# Side chains at the interface: a minibinder for a streptococcal DUF5085 protein

A tyrosine on a helix, offering both an aromatic ring and backbone hydrogen bonding, marks this site on the target, a DUF5085 family protein from Streptococcus. The binder is a 71-residue miniprotein. All structures and effects described here are computed predictions, and none has been confirmed by experiment.

Target sequence: MILETQIQMTHLMMDQVQIRPDELLELFAHTELLPYTEGIYKDGPTIFEMIPTQFDEERQDVTVYIPVISETASTSQLTYLPSLSIDGISQRVLFAEGLDERLYEMKNYIREKGWELQDKLYLVLIPVYDDLFVDLIIPVEK

Starting binder: NVRFDSAESYGNGRYSREEMAERVKKFIKEHPDTPLAKMLQMLISIIGLKGKVNLTGTLERAIEKWLKKLQ

Predicted structure:
């Protein structure tokens, strides 16, 4: 179900990386282990910002946001970001079912509203028992 | 160049994937009620330990740092 949403977060650690298309789950696992490897304690799920026009490329730019409890010093690996605000639409889906049909529906929803589609997609990976849910978030300008 | 490519960001650990899978299973069996054990169980369920993705270095670091805190 597509929801119109506004998301505001404070205190995040950020990194920008390039990955191959099949490395997203490896990156996710790495960020989930950060409390144990780097002592960085998350205050919410990891958020991945991707660039849809790059989806056909072998290497894709991804921005990783790691919510943290409070202001934290930047390190050589992670930059502190005071806030992140996203105004757009969201839909929760199962990762195993694939994302293309849902993204197509969301793009059509934005087009029917007359809103401007940005070249950004946020993925929030949410493990629940043996299932992996994904919040797909497409920012818009109304 | 890219800091988080799969080979350089995660690094290979000292152990093969098979050896690391056994070490993870051993950790879960010995410390089943810990947050790390529950995290490792979830990761096995979602991505596996012997698939295309190589996490041996990250897993080694997580387990070893946790065990050092017991000392």
């Amino acid at each position: 179900m597509i929801l119109e949403t506004q998301i505001q977060m404070t205190h995040l650690m950020m990194d920008q990386v390039q990955i191959r298309p099949d490395e997203l789950l490896e990156l996710f696992a790495h960020t989930e282990l950060l409390p144990y490897t780097e002592g960085i304690y998350k205050d919410g799920p990891t958020i991945f910002e991707m660039i849809p026009t790059q989806f056909d490329e072998e290497r894709q730019d991804v921005t990783v946001y790691i919510p943290v409890i409070s202001e934290t010093a930047s390190t050589s690996q992670l930059t502190y970001l005071p806030s992140l605000s996203i105004d757009g639409i969201s839909q929760r889906v199962l990762f195993a079912e694939g994302l293309d049909e849902r993204l197509y529906e969301m793009k059509n929803y934005i087009r029917e509203k007359g809103w401007e589609l940005q070249d950004k997609l946020y993925l929030v990976l949410i493990p629940v028992y043996d299932d992996l849910f994904v919040d797909l978030i497409i920012p818009v300008e109304k | 160049n890219v800091r988080f490519d799969s080979a350089e960001s995660y690094g290979n650990g000292r152990y093969s994937r098979e050896e690391m899978a056994e070490r993870v299973k051993k950790f879960i069996k010995e410390h089943p009620d810990t947050p790390l054990a529950k995290m490792l169980q979830m990761l096995i369920s979602i991505i596996g330990l012997k698939g295309k993705v190589n996490l041996t270095g990250t897993l080694e670091r997580a387990i070893e740092k946790w065990l050092k805190k017991l000392q």

Each step edits the binder and is compared with the reference, the best design so far, beginning with the starting binder.

## Step 1: Arg3Ser and Leu40Pro

Binder Arg3, in a loop, has no steady target contact, while Leu40 in helix 2 grazes target Leu33. What follows from Arg3Ser with Leu40Pro?

Result: The variant is predicted to bind much more weakly, and it cannot be placed reliably on the target. Proline may disrupt helix 2, although neither edit is tested alone.

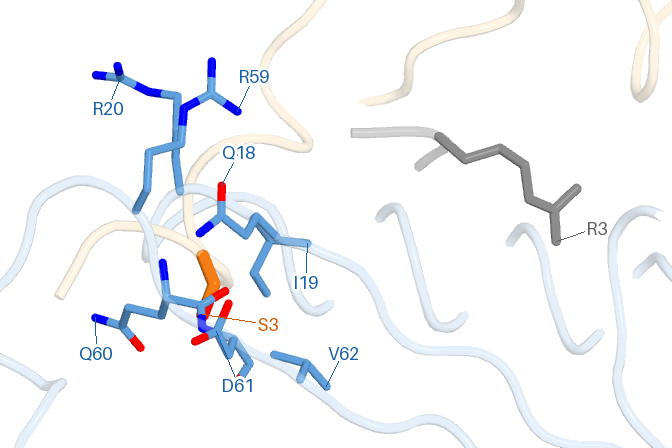
Arg3Ser laid onto the reference pose, with the old side chain gray, the new one orange, and target residues including Gln18, Arg20 and Asp61 blue. These views use one predicted model apiece and draw its polar contacts as dashes; the description keeps to bonds found in a majority of the models.

## Step 2: Ala62Tyr

Binder Ala62 in helix 4 lightly touches target Leu33, Tyr36 and Thr37. How does Ala62Tyr fare?

Result: The predicted effect is strongly negative. No dependable pose emerges, perhaps because a ring cannot fit where the methyl group sits.

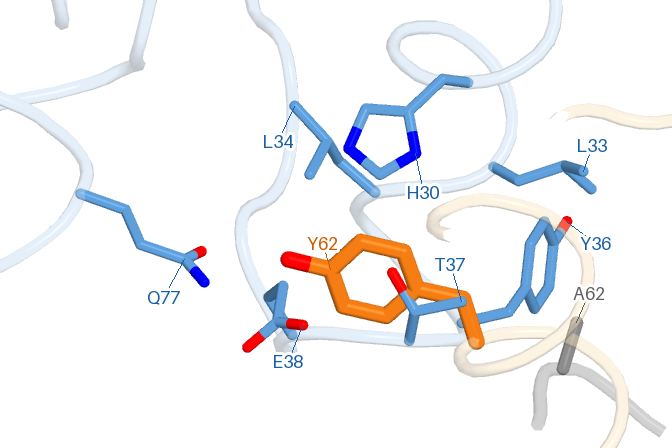
Ala62Tyr laid onto the reference pose near target Leu33, Tyr36 and Thr37.

## Step 3: Thr58Asn and Arg61Phe

In binder helix 4, Thr58 rests against target Leu33, and Arg61 skims target His30 and Thr37. What do Thr58Asn and Arg61Phe do together?

Result: The pair is predicted to destabilize the complex, and the binder's position becomes uncertain. Losing threonine's methyl group or a positive charge near this acidic surface could be responsible.

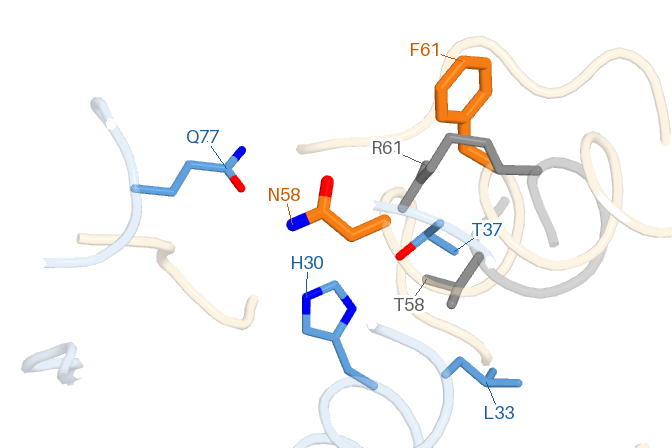
Thr58Asn and Arg61Phe laid onto the reference pose near target His30, Leu33 and Thr37.

## Step 4: Asn54Arg and Arg61Lys

Binder Asn54 in helix 3 just reaches target Glu26, and binder Arg61 skims target His30 and Thr37. What is the effect of Asn54Arg with Arg61Lys?

Result: The variant is predicted to bind more tightly and becomes the reference. Binder Arg54 lies against target Glu26 and makes a backbone hydrogen bond to it, though it also nears the like charge of target Arg20. Binder Lys61 meets target Thr37 and forms a salt bridge with target Glu38.

Elsewhere, binder Thr58 gains a hydrogen bond to target His30, while binder Val53 leaves target Glu26. Closer engagement of the glutamates probably helps, but the credit cannot be divided between the edits.

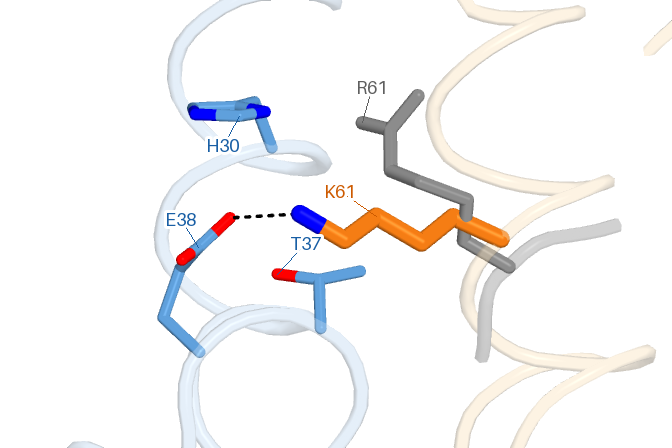
Arg61Lys beside target His30, Thr37 and Glu38.

## Step 5: Phe4Glu

Binder Phe4, in a loop, nestles against target Val17, Leu27 and His30. What happens with Phe4Glu?

Result: The edit is predicted to destabilize the complex severely, leaving no trustworthy pose. A carboxylate is probably a poor substitute for an aromatic ring on this largely nonpolar patch.

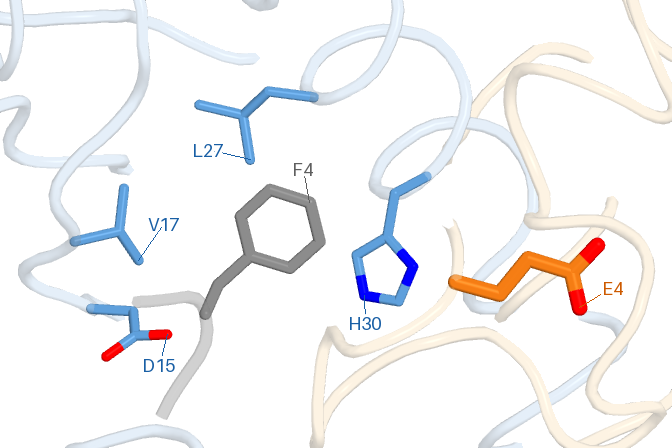
Phe4Glu laid onto the reference pose near target Val17, Leu27 and His30.

## Step 6: Val2Trp, Phe4Val, Leu36Ala and Leu43Arg

The binder's loop residue Val2 contacts target Gln16 and Val17, and its Phe4 covers target Val17, Leu27 and His30. In helix 2, binder Leu36 meets target Tyr36, and binder Leu43 meets target Ala29 and Leu33. How do Val2Trp, Phe4Val, Leu36Ala and Leu43Arg fare together?

Result: The variant is predicted to bind far more weakly, and its placement is unresolved. Shrinking hydrophobic side chains, enlarging position 2 and putting a charge against nonpolar residues could each contribute.

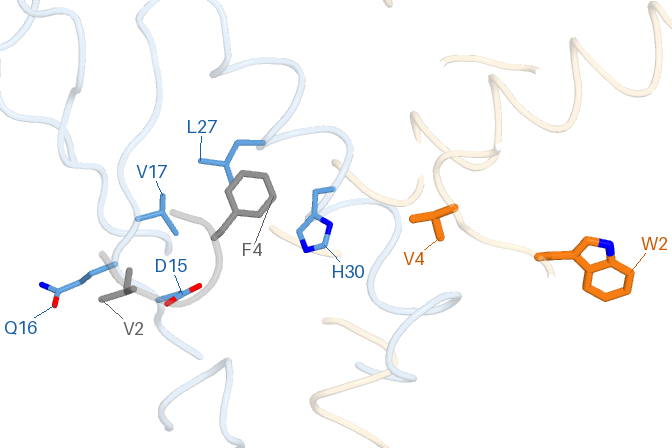
Phe4Val and Val2Trp laid onto the reference pose near target Gln16, Val17 and Leu27.

## Step 7: Gly51Arg

Binder Gly51 in helix 3 makes no lasting contact with the target. What does Gly51Arg do?

Result: The predicted effect is large and negative. The variant has no reliable pose, and the contacts do not explain the loss.

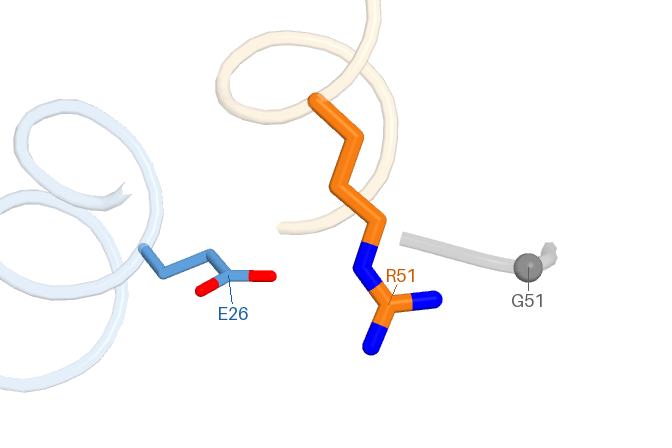
Gly51Arg laid onto the reference pose near target Glu26.

## Step 8: Phe4Tyr, Tyr10Glu, Leu36Phe and Lys52Ile

Binder Phe4 covers target Val17, Leu27 and His30, and the binder's loop residue Tyr10 also meets that histidine. Binder Leu36 contacts target Tyr36, while binder Lys52 in helix 3 brushes target Glu26. What comes of Phe4Tyr, Tyr10Glu, Leu36Phe and Lys52Ile?

Result: This combination is predicted to bind more weakly. Binder Tyr4 hydrogen-bonds to target Glu26 and keeps target His30, but leaves the valine and leucine. Binder Glu10 and Ile52 have no steady partners. Binder Phe36 spans target Leu33 and Tyr36, and the binder's Met39, Leu43 and Ile46 gain packing.

However, binder Arg54 loses its backbone hydrogen bond and binder Lys61 its salt bridge. The losses seem to outweigh the extra packing, though no single edit can be blamed.

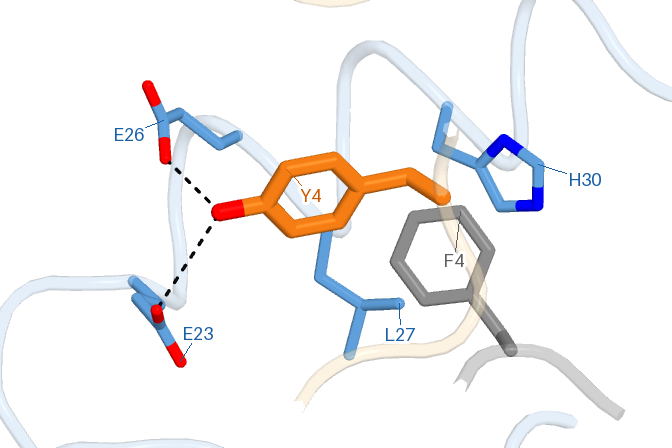
Phe4Tyr near target Glu26, Leu27 and His30, with the old binder laid onto the new pose.

## Step 9: Ser45Arg and Gly51Arg

Binder Ser45 in helix 2 grazes target loop residues Tyr129 and Asp130, while binder Gly51 has no steady partner. How does Ser45Arg fare alongside Gly51Arg?

Result: The pair is predicted to destabilize the complex greatly. As with Gly51Arg alone, the pose is too uncertain for contacts to supply a reason.

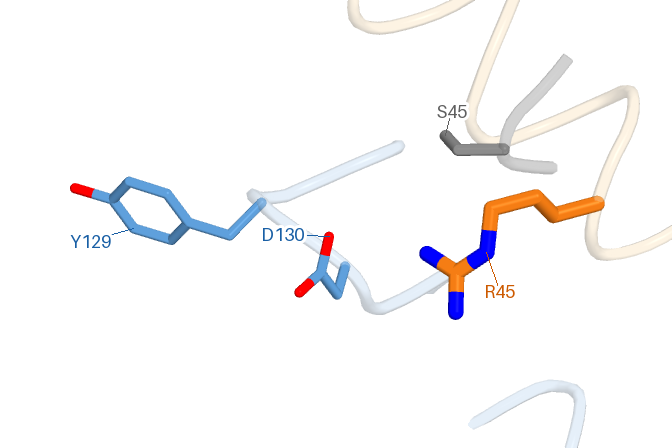
Ser45Arg beside target Tyr129 and Asp130.

## Step 10: Arg3His, Ser45Arg, Gly51Arg and Trp66Tyr

In the reference, binder Arg3 forms a salt bridge with target Asp15, hydrogen-bonds to the backbone of target Ser76 and lies against target Gln77. Binder Ser45 grazes target Tyr129 and Asp130, while binder Gly51 and Trp66 (helix 4) lack steady contacts. What follows from Arg3His, Ser45Arg, Gly51Arg and Trp66Tyr?

Result: The predicted effect is positive, and all four edits enter the reference. Binder Arg45 forms a salt bridge with target Asp130 and a hydrogen bond to the backbone of target Tyr129. Binder Tyr66 settles against target Tyr36, while binder His3 and Arg51 hold no steady contact.

Only Arg3His and Trp66Tyr distinguish this variant from that of step 9, so one or both account for the reversal. The contact between the tyrosines is a plausible contributor.

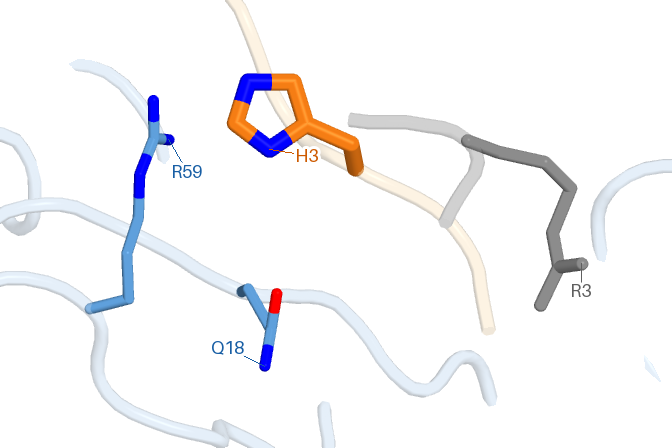
Arg3His near target Gln18 and Arg59, with the old binder laid onto the new pose.

## Step 11: His3Trp, Ile47His, Lys65Gln and Tyr66Glu

Binder His3 has no steady partner, and binder Ile47 in helix 2 contacts target Leu25. In helix 4, binder Lys65 lies against target Thr37 and hydrogen-bonds to its backbone, while binder Tyr66 meets target Tyr36. What do His3Trp, Ile47His, Lys65Gln and Tyr66Glu do?

Result: The variant is predicted to bind much more weakly and finds no convincing placement. Lost hydrophobic packing at binder positions 47 and 66 is a possible cause, but this step isolates neither.

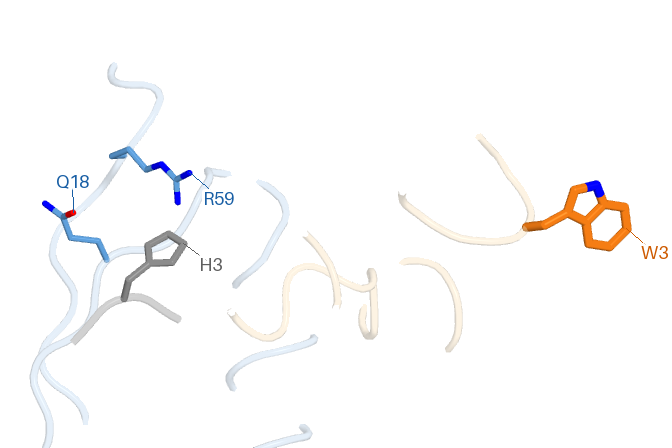
His3Trp laid onto the reference pose near target Gln18 and Arg59.

## Step 12: Lys65Arg

Binder Lys65 engages target Thr37 through packing and a hydrogen bond to its backbone. What is the effect of Lys65Arg?

Result: The edit is predicted to stabilize the complex and is carried forward. Binder Arg65 hydrogen-bonds to the backbone of target Tyr36, while binder Lys61 takes up the backbone of target Thr37. Together they may hold this end of the target helix better.

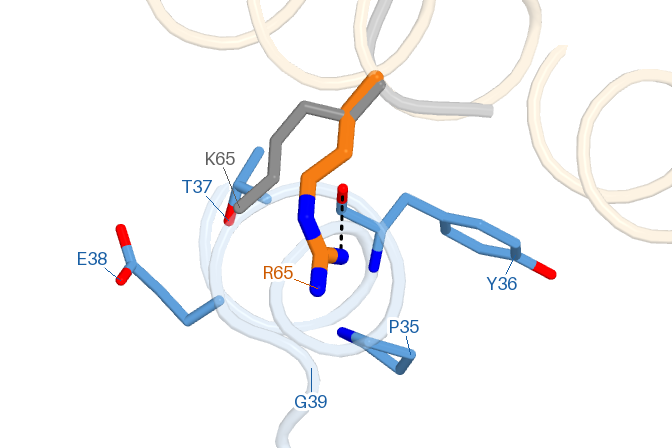
Lys65Arg beside target Tyr36, Thr37 and Glu38.

## Step 13: Ala62Ile

Binder Ala62 now sits against target Tyr36. What happens with Ala62Ile?

Result: The predicted effect is strongly negative, with no reliable pose. Both tyrosine and isoleucine fare badly here, suggesting that there is room only for a small side chain.

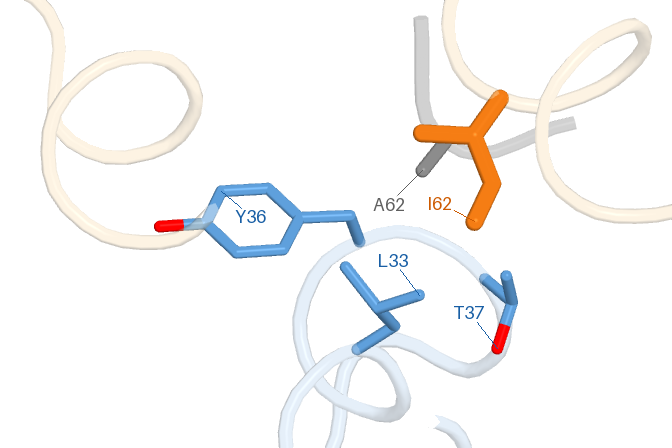
Ala62Ile beside target Leu33, Tyr36 and Thr37.

## Step 14: Lys52Leu

Binder Lys52 only brushes target Glu26. How does Lys52Leu fare?

Result: The variant is predicted to bind more tightly and becomes the reference. Binder Leu52 merely grazes target Ala29, but binder Leu43 gains packing with target Phe28 and Glu32, and binder Arg51 hydrogen-bonds to the backbone of target Asp22. The benefit may therefore be indirect, arising from how the binder's helices settle.

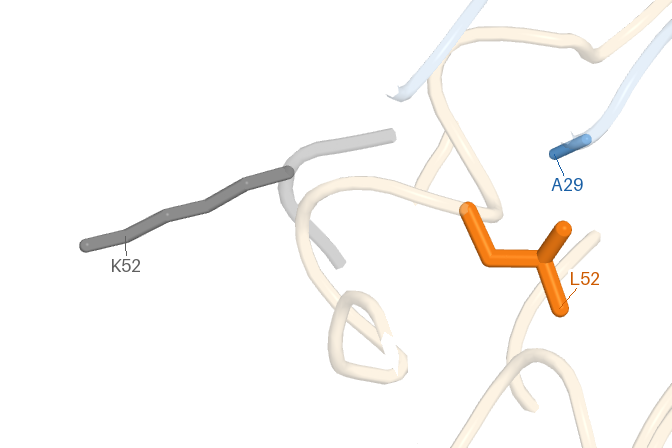
Lys52Leu near target Ala29, with the old binder laid onto the new pose.

## Step 15: Leu52Val

Binder Leu52 makes glancing contact with target Ala29. What does Leu52Val do?

Result: Predicted binding is about the same, and the reference keeps leucine. Binder Val52 has no steady contact, while binder Ala62 gains packing against target Tyr36. Direct contact from position 52 appears to matter little.

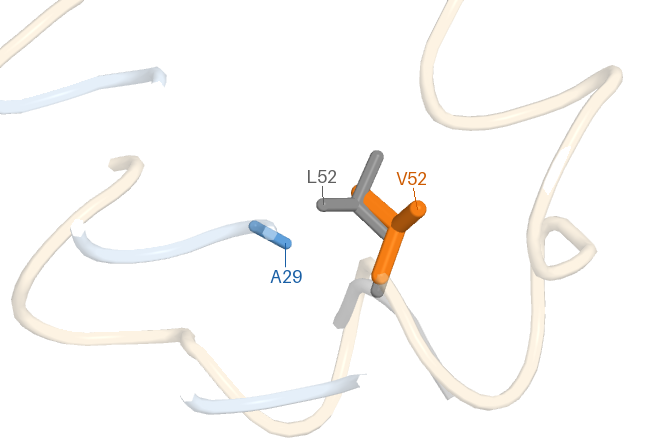
Leu52Val beside target Ala29.

## Step 16: Arg45Lys

Binder Arg45 forms a salt bridge with target Asp130. What follows from Arg45Lys?

Result: The predicted effect is roughly neutral, so arginine stays. Binder Lys45 only just reaches target Asp130, suggesting that the salt bridge adds little or that a nearby positive charge suffices.

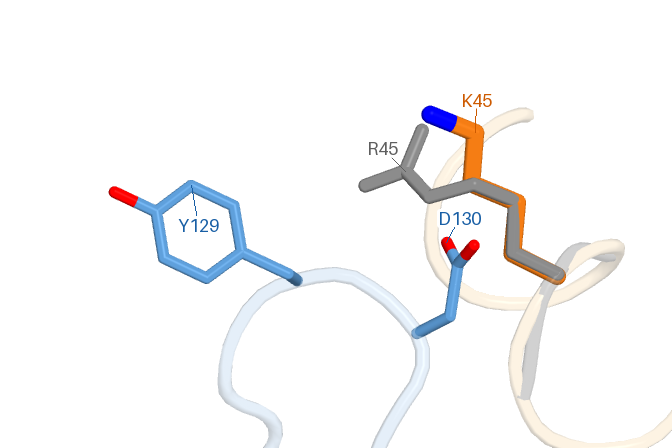
Arg45Lys beside target Tyr129 and Asp130.

## Step 17: Arg65Gln

Binder Arg65 hydrogen-bonds to the backbone of target Tyr36. How does Arg65Gln compare?

Result: The complex is predicted to be about as stable, and the reference stands. Binder Gln65 hydrogen-bonds to the backbones of target Tyr36 and Thr37, and binder Arg51 gains packing with target Glu26. A neutral hydrogen bond donor seems able to stand in for arginine.

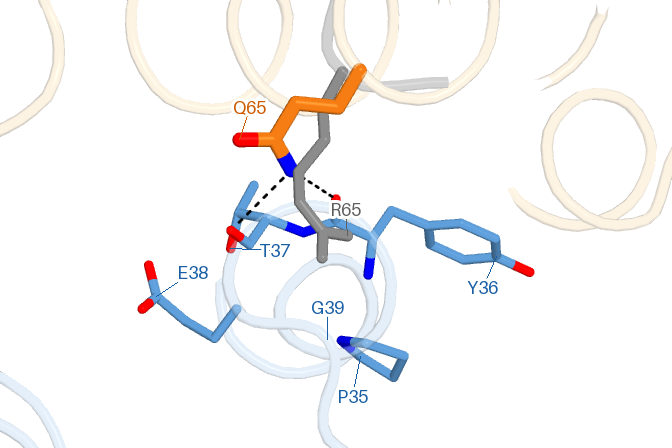
Arg65Gln beside target Tyr36, Thr37 and Glu38.

## The best design

The variant from step 14 is the overall best and is predicted to bind far more tightly than the starting binder, with a confidently modelled interface. It carries Arg3His, Ser45Arg, Gly51Arg, Lys52Leu, Asn54Arg, Arg61Lys, Lys65Arg and Trp66Tyr.

Final sequence: NVHFDSAESYGNGRYSREEMAERVKKFIKEHPDTPLAKMLQMLIRIIGLKRLVRLTGTLEKAIERYLKKLQ

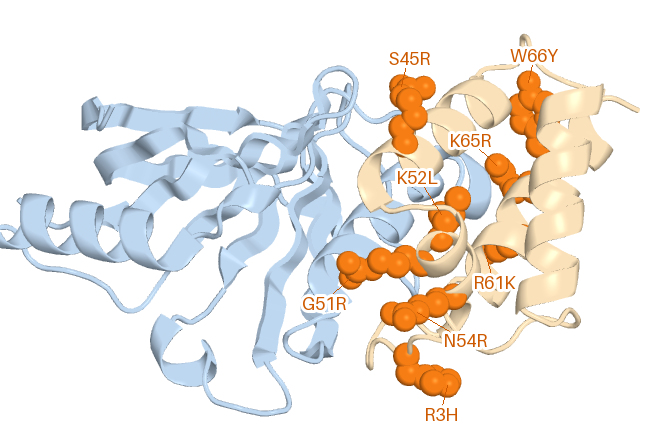
The whole final complex, with the target pale blue, the binder pale orange, and side chains that differ from the start as orange spheres.

## What this target wants from a binder

The predictions favor a hydrophobic center. Binder Phe4 covers target Val17, Ile19 and Leu27. The binder's Leu43, Ile47, Leu55 and Thr58 line the target's helical face from Leu25 to Leu33, and binder Met42 and Ile46 reach target Pro127. Target Tyr36 is surrounded by the binder's Pro35, Leu36, Met39 and Tyr66. Of these positions, only 4 is tested alone.

Around this center, the predictions favor positive charges and hydrogen bond donors. Binder Arg51 and Arg54 pair with target Glu26, and binder Lys61 with target Glu38. Binder position 45 accepts arginine or lysine near target Asp130, and position 65 accepts arginine or glutamine against the backbone of target Tyr36. At binder position 52, leucine is preferred to lysine, and valine does about as well.

The predictions argue against glutamate at binder position 4, bulky side chains at 62 and, less certainly, proline or polar replacements at the hydrophobic positions of helix 2. Added positive charge also depends on context: Gly51Arg is strongly disfavored alone, yet belongs to the combination predicted to bind best.